Engineer: The binder covers a patch of helices, strands and loops on antibiotic biosynthesis monooxygenase from Gammaproteobacteria. The target sequence is: MSANIILEIKASTGKIEEVKDFFREILPATRLYEGYISLDVLQNLDDPTELVISECWESREAYQQYFNWRAETGVFEKLASMIEGVPKVRFLENTGI

The starting design, a 63-residue minibinder, is: QKLSKEEKKEILKKMKAAIFIAKMAYIMLLASDDDDDEVDKKAYKMLEKAKRKIAIYKKLLLN

In silico complex, binder last:
Amino acid sequence: MSANIILEIKASTGKIEEVKDFFREILPATRLYEGYISLDVLQNLDDPTELVISECWESREAYQQYFNWRAETGVFEKLASMIEGVPKVRFLENTGI
Amino acid sequence: QKLSKEEKKEILKKMKAAIFIAKMAYIMLLASDDDDDEVDKKAYKMLEKAKRKIAIYKKLLLN
């Protein structure tokens, strides 16, 4: 079963462009990772400090392996330095509608 | 020995990352409907490792 993930991130004051640049740096490797299907980085027009990352992966296992890799490489520590709080995450099923 | 301001900032950053990792691992375990021992085992190990890191970082910040 494919896995859909929604990640919500709030950039720290003055850091939104730094967060976007960080995603530009790391996401090429994401797009080459085993089981990757698609990803969009969306900015909230009503609150431009907020980003929504919408991802689709071939399976939960594929995403889990990718997430484990990112956790071991220190990516989340770097991200933590430029955001408020902890990212919100949802695992979702595509309804096909 | 007392931590510097910069050391506290670094530990807080690491703890924040560990909390996110723990949340993700927990959600992966809750979303499991079948008895896939290998997937659950990996998520459980990730959760336990993150929980241990959080405990260590909290102890360091309180001293």

Analyst: All structures and outcomes here are computed predictions, not measurements. The binder's first helix lies across target Phe67, Phe76, Val86 and Phe91, while its second runs past target Glu61, Gln64 and Glu72. Each design is compared with the parent sequence, meaning the best so far.

Engineer: Should I expect the binder mutation Ser32Gln to leave binding intact, or change it?

Analyst: Leave it intact, by prediction. Either side chain at this loop position only grazes target Arg60. Binder Ile19 picks up target Val86, but the parent sequence stays.

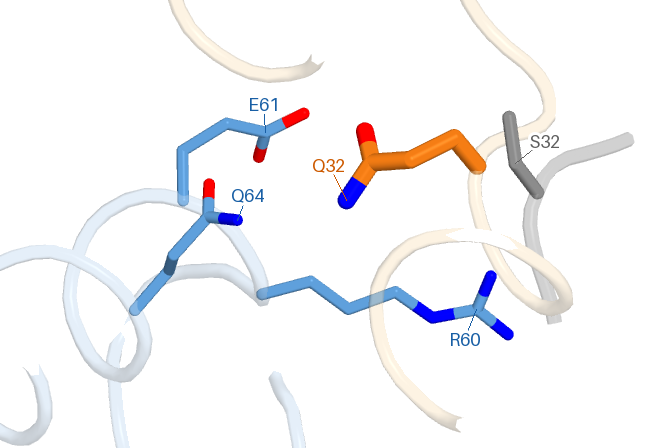
Ser32Gln, with the old side chain gray, the new one orange, and target Arg60, Glu61 and Gln64 blue. In every panel, a dashed line is a polar contact in that particular model; some don't hold up in repeat predictions, and the text doesn't count them.

Engineer: Good or bad for binding: Lys16Tyr with Phe20Met?

Analyst: Predicted to be bad, so both are dropped. In the first helix, Lys16 hydrogen-bonds to the target backbone at Ala80, Ile83 and Gly85, and Phe20 nestles among target Leu7, Phe67, Phe76, Val86 and Pro87. The mutant cannot be placed reliably, so its contacts are unknown, and neither mutation can be blamed alone.

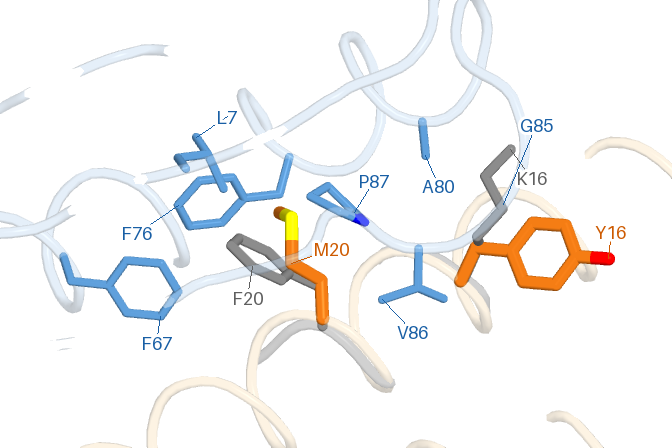
Phe20Met and Lys16Tyr, with target Leu7, Phe67, Phe76, Ala80, Gly85, Val86 and Pro87.

Engineer: Is the Lys49Ile design worse at binding than the parent sequence?

Analyst: No, it is modelled as equivalent, and is not kept. Lys49, in the second helix, forms a salt bridge with target Glu72, whereas isoleucine finds no lasting partner. That bridge seems to contribute little.

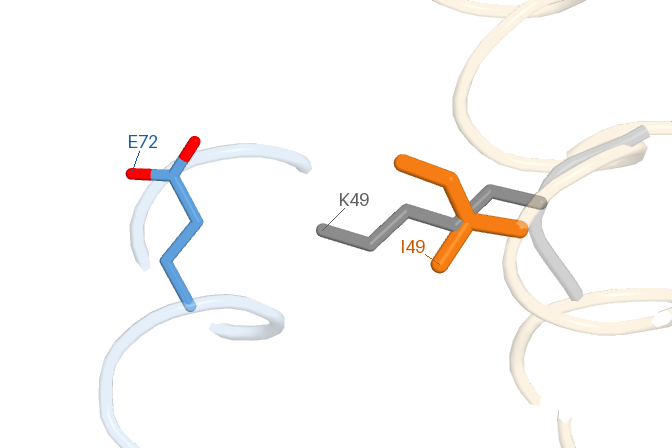
Lys49Ile, with target Glu72.

Engineer: Should Val39Leu with Ala43Gln be considered a downgrade?

Analyst: No, a large predicted upgrade, and this becomes the parent sequence. Both sit in the second helix. Leu39 keeps valine's contact with target Glu61 and packs against Gln64 in place of a backbone hydrogen bond. Ala43 hardly reached target Gln64, while Gln43 hydrogen-bonds to target Asn68. Longer side chains may suit this polar stretch, though their contributions cannot be separated. Some first-helix contacts go, including binder Lys14 with target Glu77.

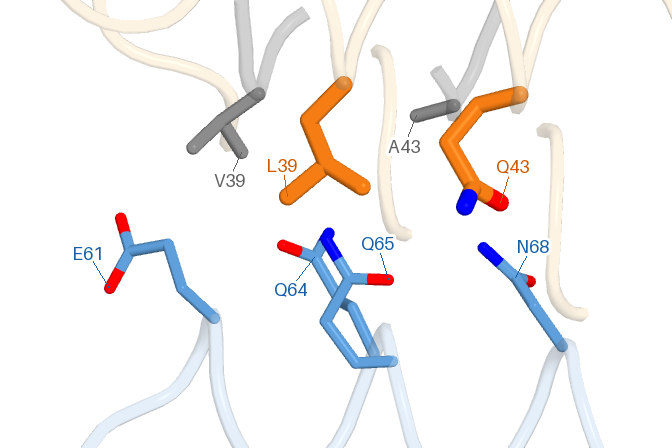
Val39Leu and Ala43Gln, with target Glu61, Gln64, Gln65 and Asn68.

Engineer: Should I prioritize Met28Leu when choosing which binders to make?

Analyst: No particular reason; expected binding is unchanged, and methionine stays. In the first helix, leucine holds on to target Gln64 and Phe91, gives up Tyr63 and Phe67, and adds a backbone hydrogen bond to Arg60. The changes may offset each other.

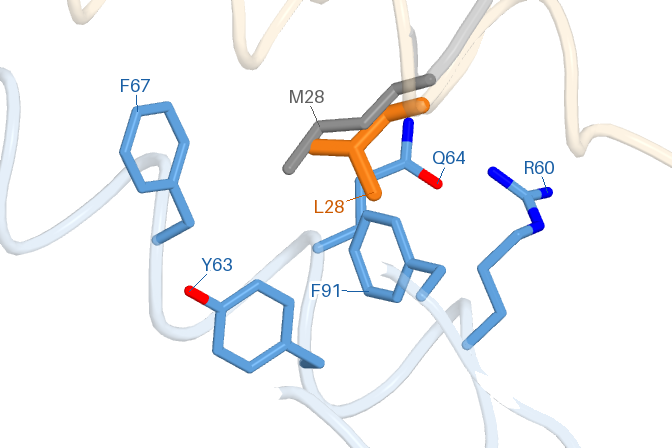
Met28Leu, with target Arg60, Tyr63, Gln64, Phe67 and Phe91.

Engineer: Does Lys13Ile leave binding intact?

Analyst: Yes, and it improves predicted binding, so it joins the parent sequence. Both side chains rest on target Ala80 and Ser81 from the first helix, so the contacts alone don't explain the gain. An uncharged, less flexible side chain may settle more easily against these small residues.

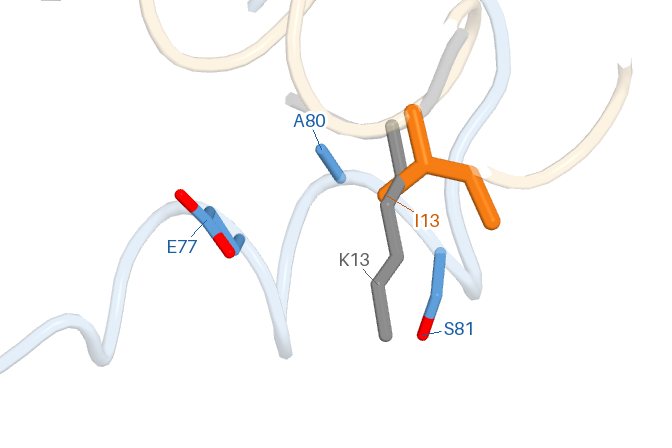
Lys13Ile, with target Glu77, Ala80 and Ser81.

Engineer: Should I expect Phe20Met with Ile27Val to preserve binding, or change it?

Analyst: Change it, for the worse, in the prediction; neither is kept. Met20 reaches target Leu79, Ala80 and Ile83 but loses the ring's contacts with Leu7 and Phe67. Further along the first helix, Val27 adds target Val89 to Phe91. Both designs carrying Met20 fare worse, which suggests this hydrophobic site prefers the aromatic ring, although neither isolates that mutation.

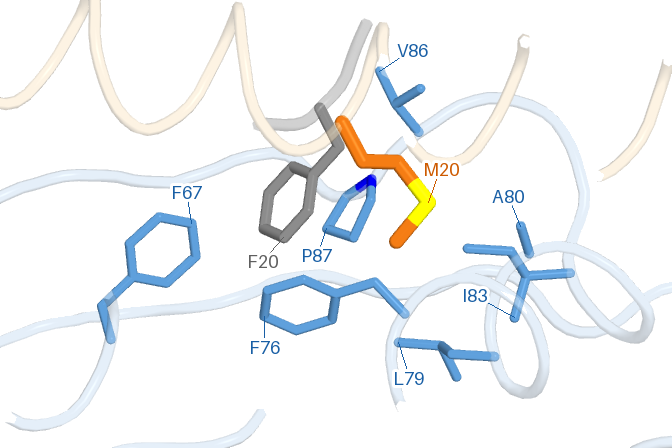
Phe20Met, with target Phe67, Phe76, Leu79, Ala80, Ile83, Val86 and Pro87.

Engineer: Good or bad for binding: Met24Thr with Asp37Lys?

Analyst: Neither, as computed, so the parent sequence stands. Met24, in the first helix, spans target Tyr63, Phe67, Val89 and Phe91, and the shorter threonine retains only Phe67. Binder Phe20 gains target Val89, perhaps compensating. Loop position 37 has no stable contact with either charge.

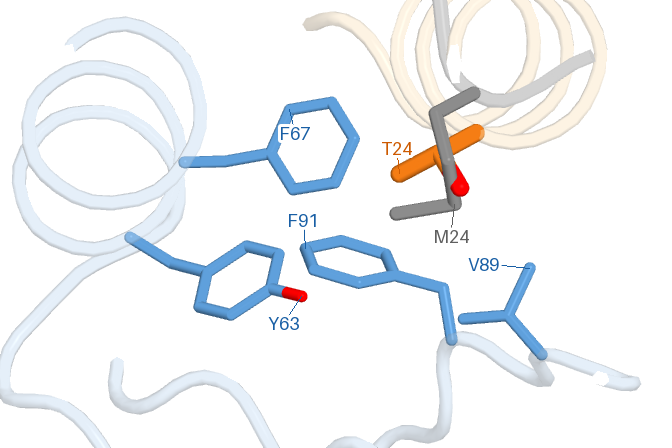
Met24Thr, with target Tyr63, Phe67, Val89 and Phe91.

Engineer: Is the Ile27Met design a worse binder than the parent sequence?

Analyst: No, it is predicted to be equivalent, and isoleucine remains. Methionine touches target Val89 as well as Phe91, but the extra hydrophobic reach brings no evident benefit.

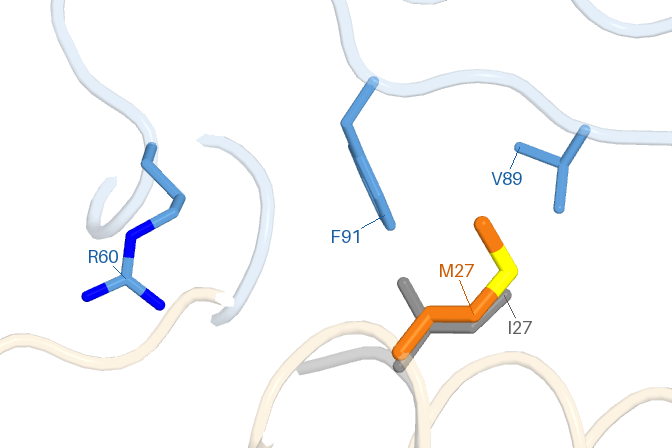
Ile27Met, with target Arg60, Val89 and Phe91.

Engineer: I would like to know whether Gln43Thr counts as a downgrade.

Analyst: No, a predicted upgrade, and it is carried forward. Glutamine hydrogen-bonds to target Asn68 alone, while threonine bonds to both Gln64 and Asn68. Its hydroxyl can donate and accept, which suits these amides. Binder Asp40 also gains a hydrogen bond to target Gln64, and binder Leu39 meets target Gln65, so the shorter side chain may let the second helix seat better.

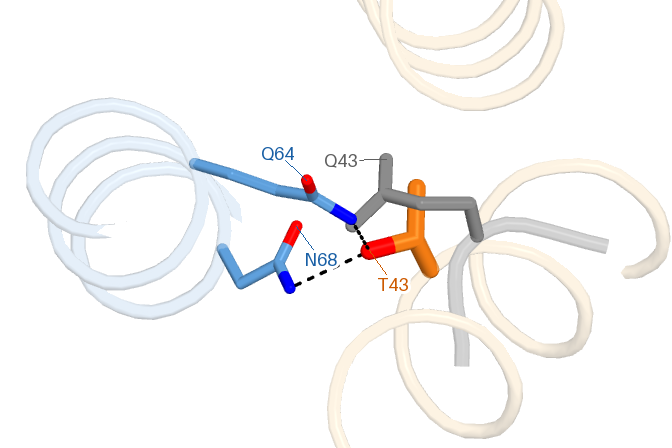
Gln43Thr, with target Gln64 and Asn68.

Engineer: Should I prioritize Ile21Phe with Thr43His?

Analyst: No, set the pair aside; predicted binding falls sharply. In the first helix, Phe21 adds target Phe67 and Glu77 to isoleucine's partners, Ala71 and Phe76. His43 keeps the hydrogen bond to target Asn68 but merely leans on Gln64. Elsewhere, binder Ala17 loses target Phe76, and binder Met28 loses target Arg60 and Phe91. The added bulk may displace neighbors, though either ring could be responsible.

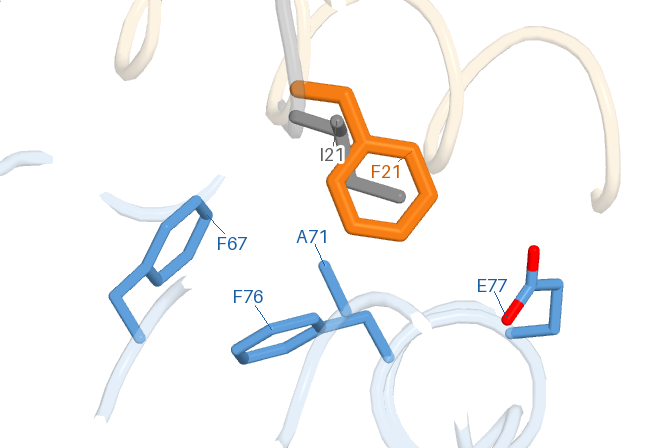
Ile21Phe, with target Phe67, Ala71, Phe76 and Glu77.

Engineer: Does Ala17Lys leave binding intact?

Analyst: No, it impairs modelled binding and is discarded. This first-helix position lies against target Phe76 and Glu77 either way, and lysine makes no salt bridge with the glutamate. Binder Ile21 loses target Ala71, and binder Met28 its backbone bond to target Arg60, suggesting that a long side chain crowds the site.

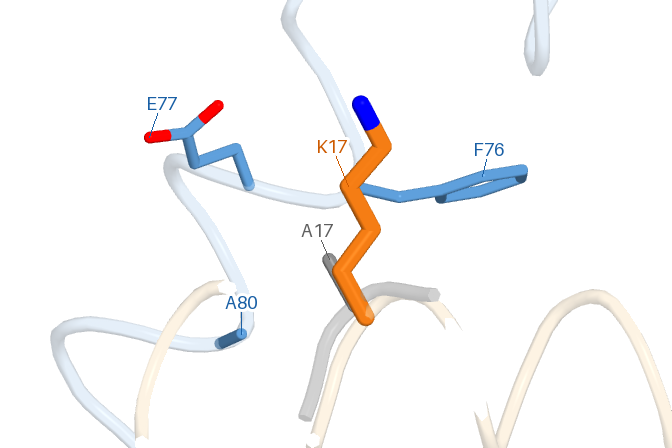
Ala17Lys, with target Phe76, Glu77 and Ala80.

Engineer: Should I expect Met24Thr with Met46Ile to leave binding as it is, or change it?

Analyst: Change it, for the better, by prediction, and both enter the parent sequence. Thr24 loses target Tyr63 but this time retains Phe67, Val89 and Phe91. In the second helix, Ile46 trades target Phe67 for Ala71 and keeps Asn68. Binder Phe20 gains target Val89, and binder Ile21 gains target Phe67. The compact, branched pair may allow closer packing. Met24Thr was in a neutral design earlier, but with a different partner and parent sequence, so Ile46 cannot take sole credit.

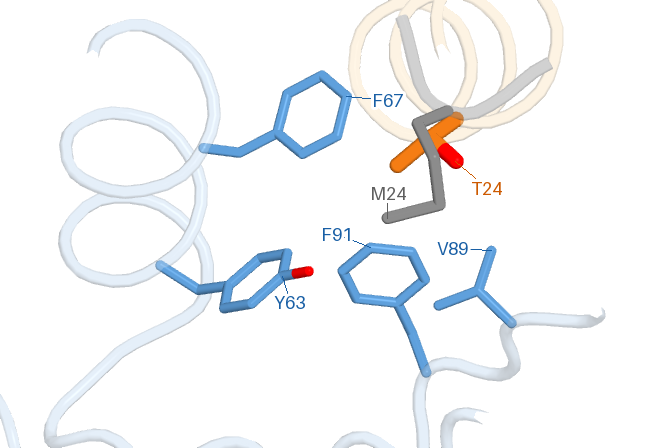
Met24Thr, with target Tyr63, Phe67, Val89 and Phe91.

Engineer: Good or bad for binding: Lys53Arg?

Analyst: Neither good nor bad, as modelled, so lysine stays. Both positive side chains only brush target Glu77 from the second helix, probably too lightly to matter.

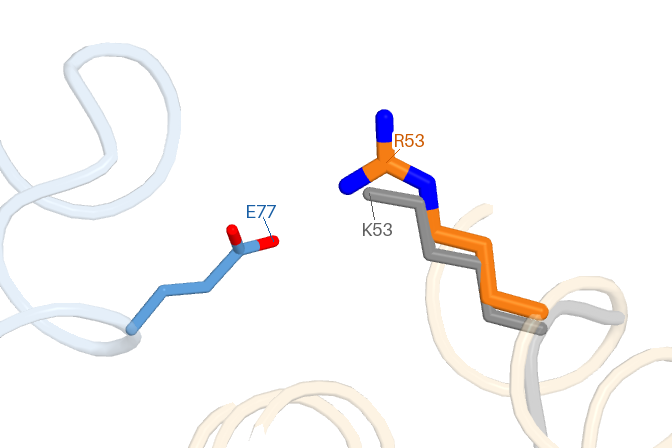
Lys53Arg, with target Glu77.

Engineer: Is Ser32Ala with Lys42His worse at binding than the parent sequence?

Analyst: No, computed binding is equivalent, and neither is adopted. Loop position 32 makes no persistent contact before or after. In the second helix, His42 keeps lysine's packing against target Asn68 and adds packing and a hydrogen bond with Glu72, to no apparent advantage.

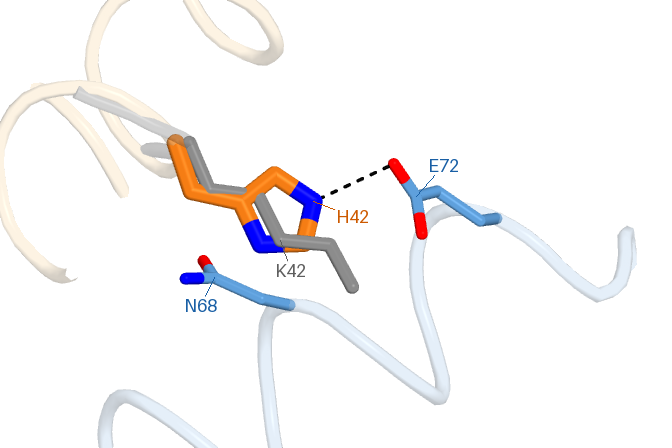
Lys42His, with target Asn68 and Glu72.

Engineer: Would Asp35Ser with Lys42His be a downgrade?

Analyst: No, essentially a lateral move in the prediction, leaving the parent sequence unchanged. In the loop, Asp35 has no regular partner, and serine just skims target Glu61. His42 again bonds to target Glu72. As with Lys49Ile, that glutamate appears to count for little.

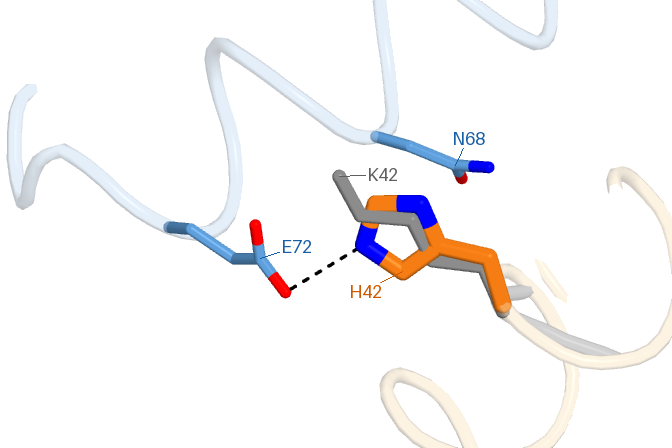
Lys42His, with target Asn68 and Glu72.

Engineer: Should I prioritize Met28Leu with Lys42His?

Analyst: No particular reason; expected binding is unchanged, so the pair is not kept. Leu28 retains methionine's packing partners here and adds a backbone hydrogen bond to target Arg60, while His42 bonds to target Glu72. Binder Phe20 and Ile21 both lose target Phe67, which may cancel any gain.

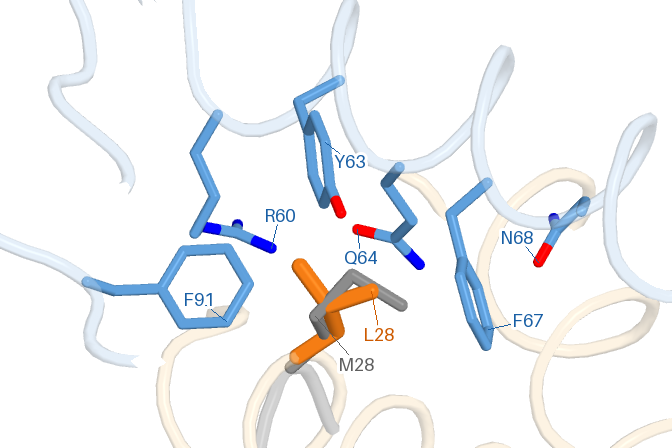
Met28Leu, with target Arg60, Tyr63, Gln64, Phe67, Asn68 and Phe91.

Engineer: Which design comes out best overall?

Analyst: The one carrying Lys13Ile, Met24Thr, Val39Leu, Met46Ile and Ala43Thr, reached by way of glutamine. It is predicted to bind far better than the start, with a confidently modelled interface. Its sequence is: QKLSKEEKKEILIKMKAAIFIAKTAYIMLLASDDDDDELDKKTYKILEKAKRKIAIYKKLLLN

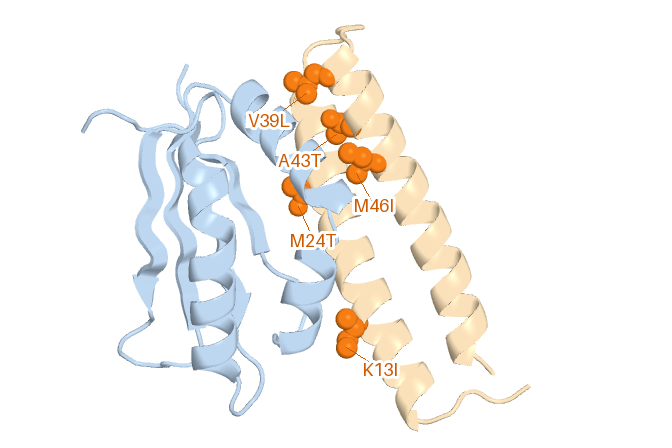
The final complex, with the target pale blue, the binder pale orange, and side chains that differ from the start as orange spheres.

Engineer: What does this target want from a binder?

Analyst: The predictions favor a largely hydrophobic first helix, with Phe20 and Ile21 against target Phe67 and Phe76, a small Ala17 beside them, and Ile13 over target Ala80 and Ser81. Binder Lys16 supplies hydrogen bonds to the target backbone. Around target Phe91 there is more latitude: the binder accepts threonine or methionine at 24, isoleucine or methionine at 27, and methionine or leucine at 28.

On the second helix, they favor a small hydrogen-bonding residue, Thr43, linking target Gln64 and Asn68. It is flanked by the aliphatic Leu39 and Ile46, each of which arrived in a paired change. Altering the binder's loop or reaching for target Glu72 shows no predicted benefit. The predictions disfavor lysine at 17, the pairs that replace Phe20 with methionine, and above all bulky rings at 21 and 43 together.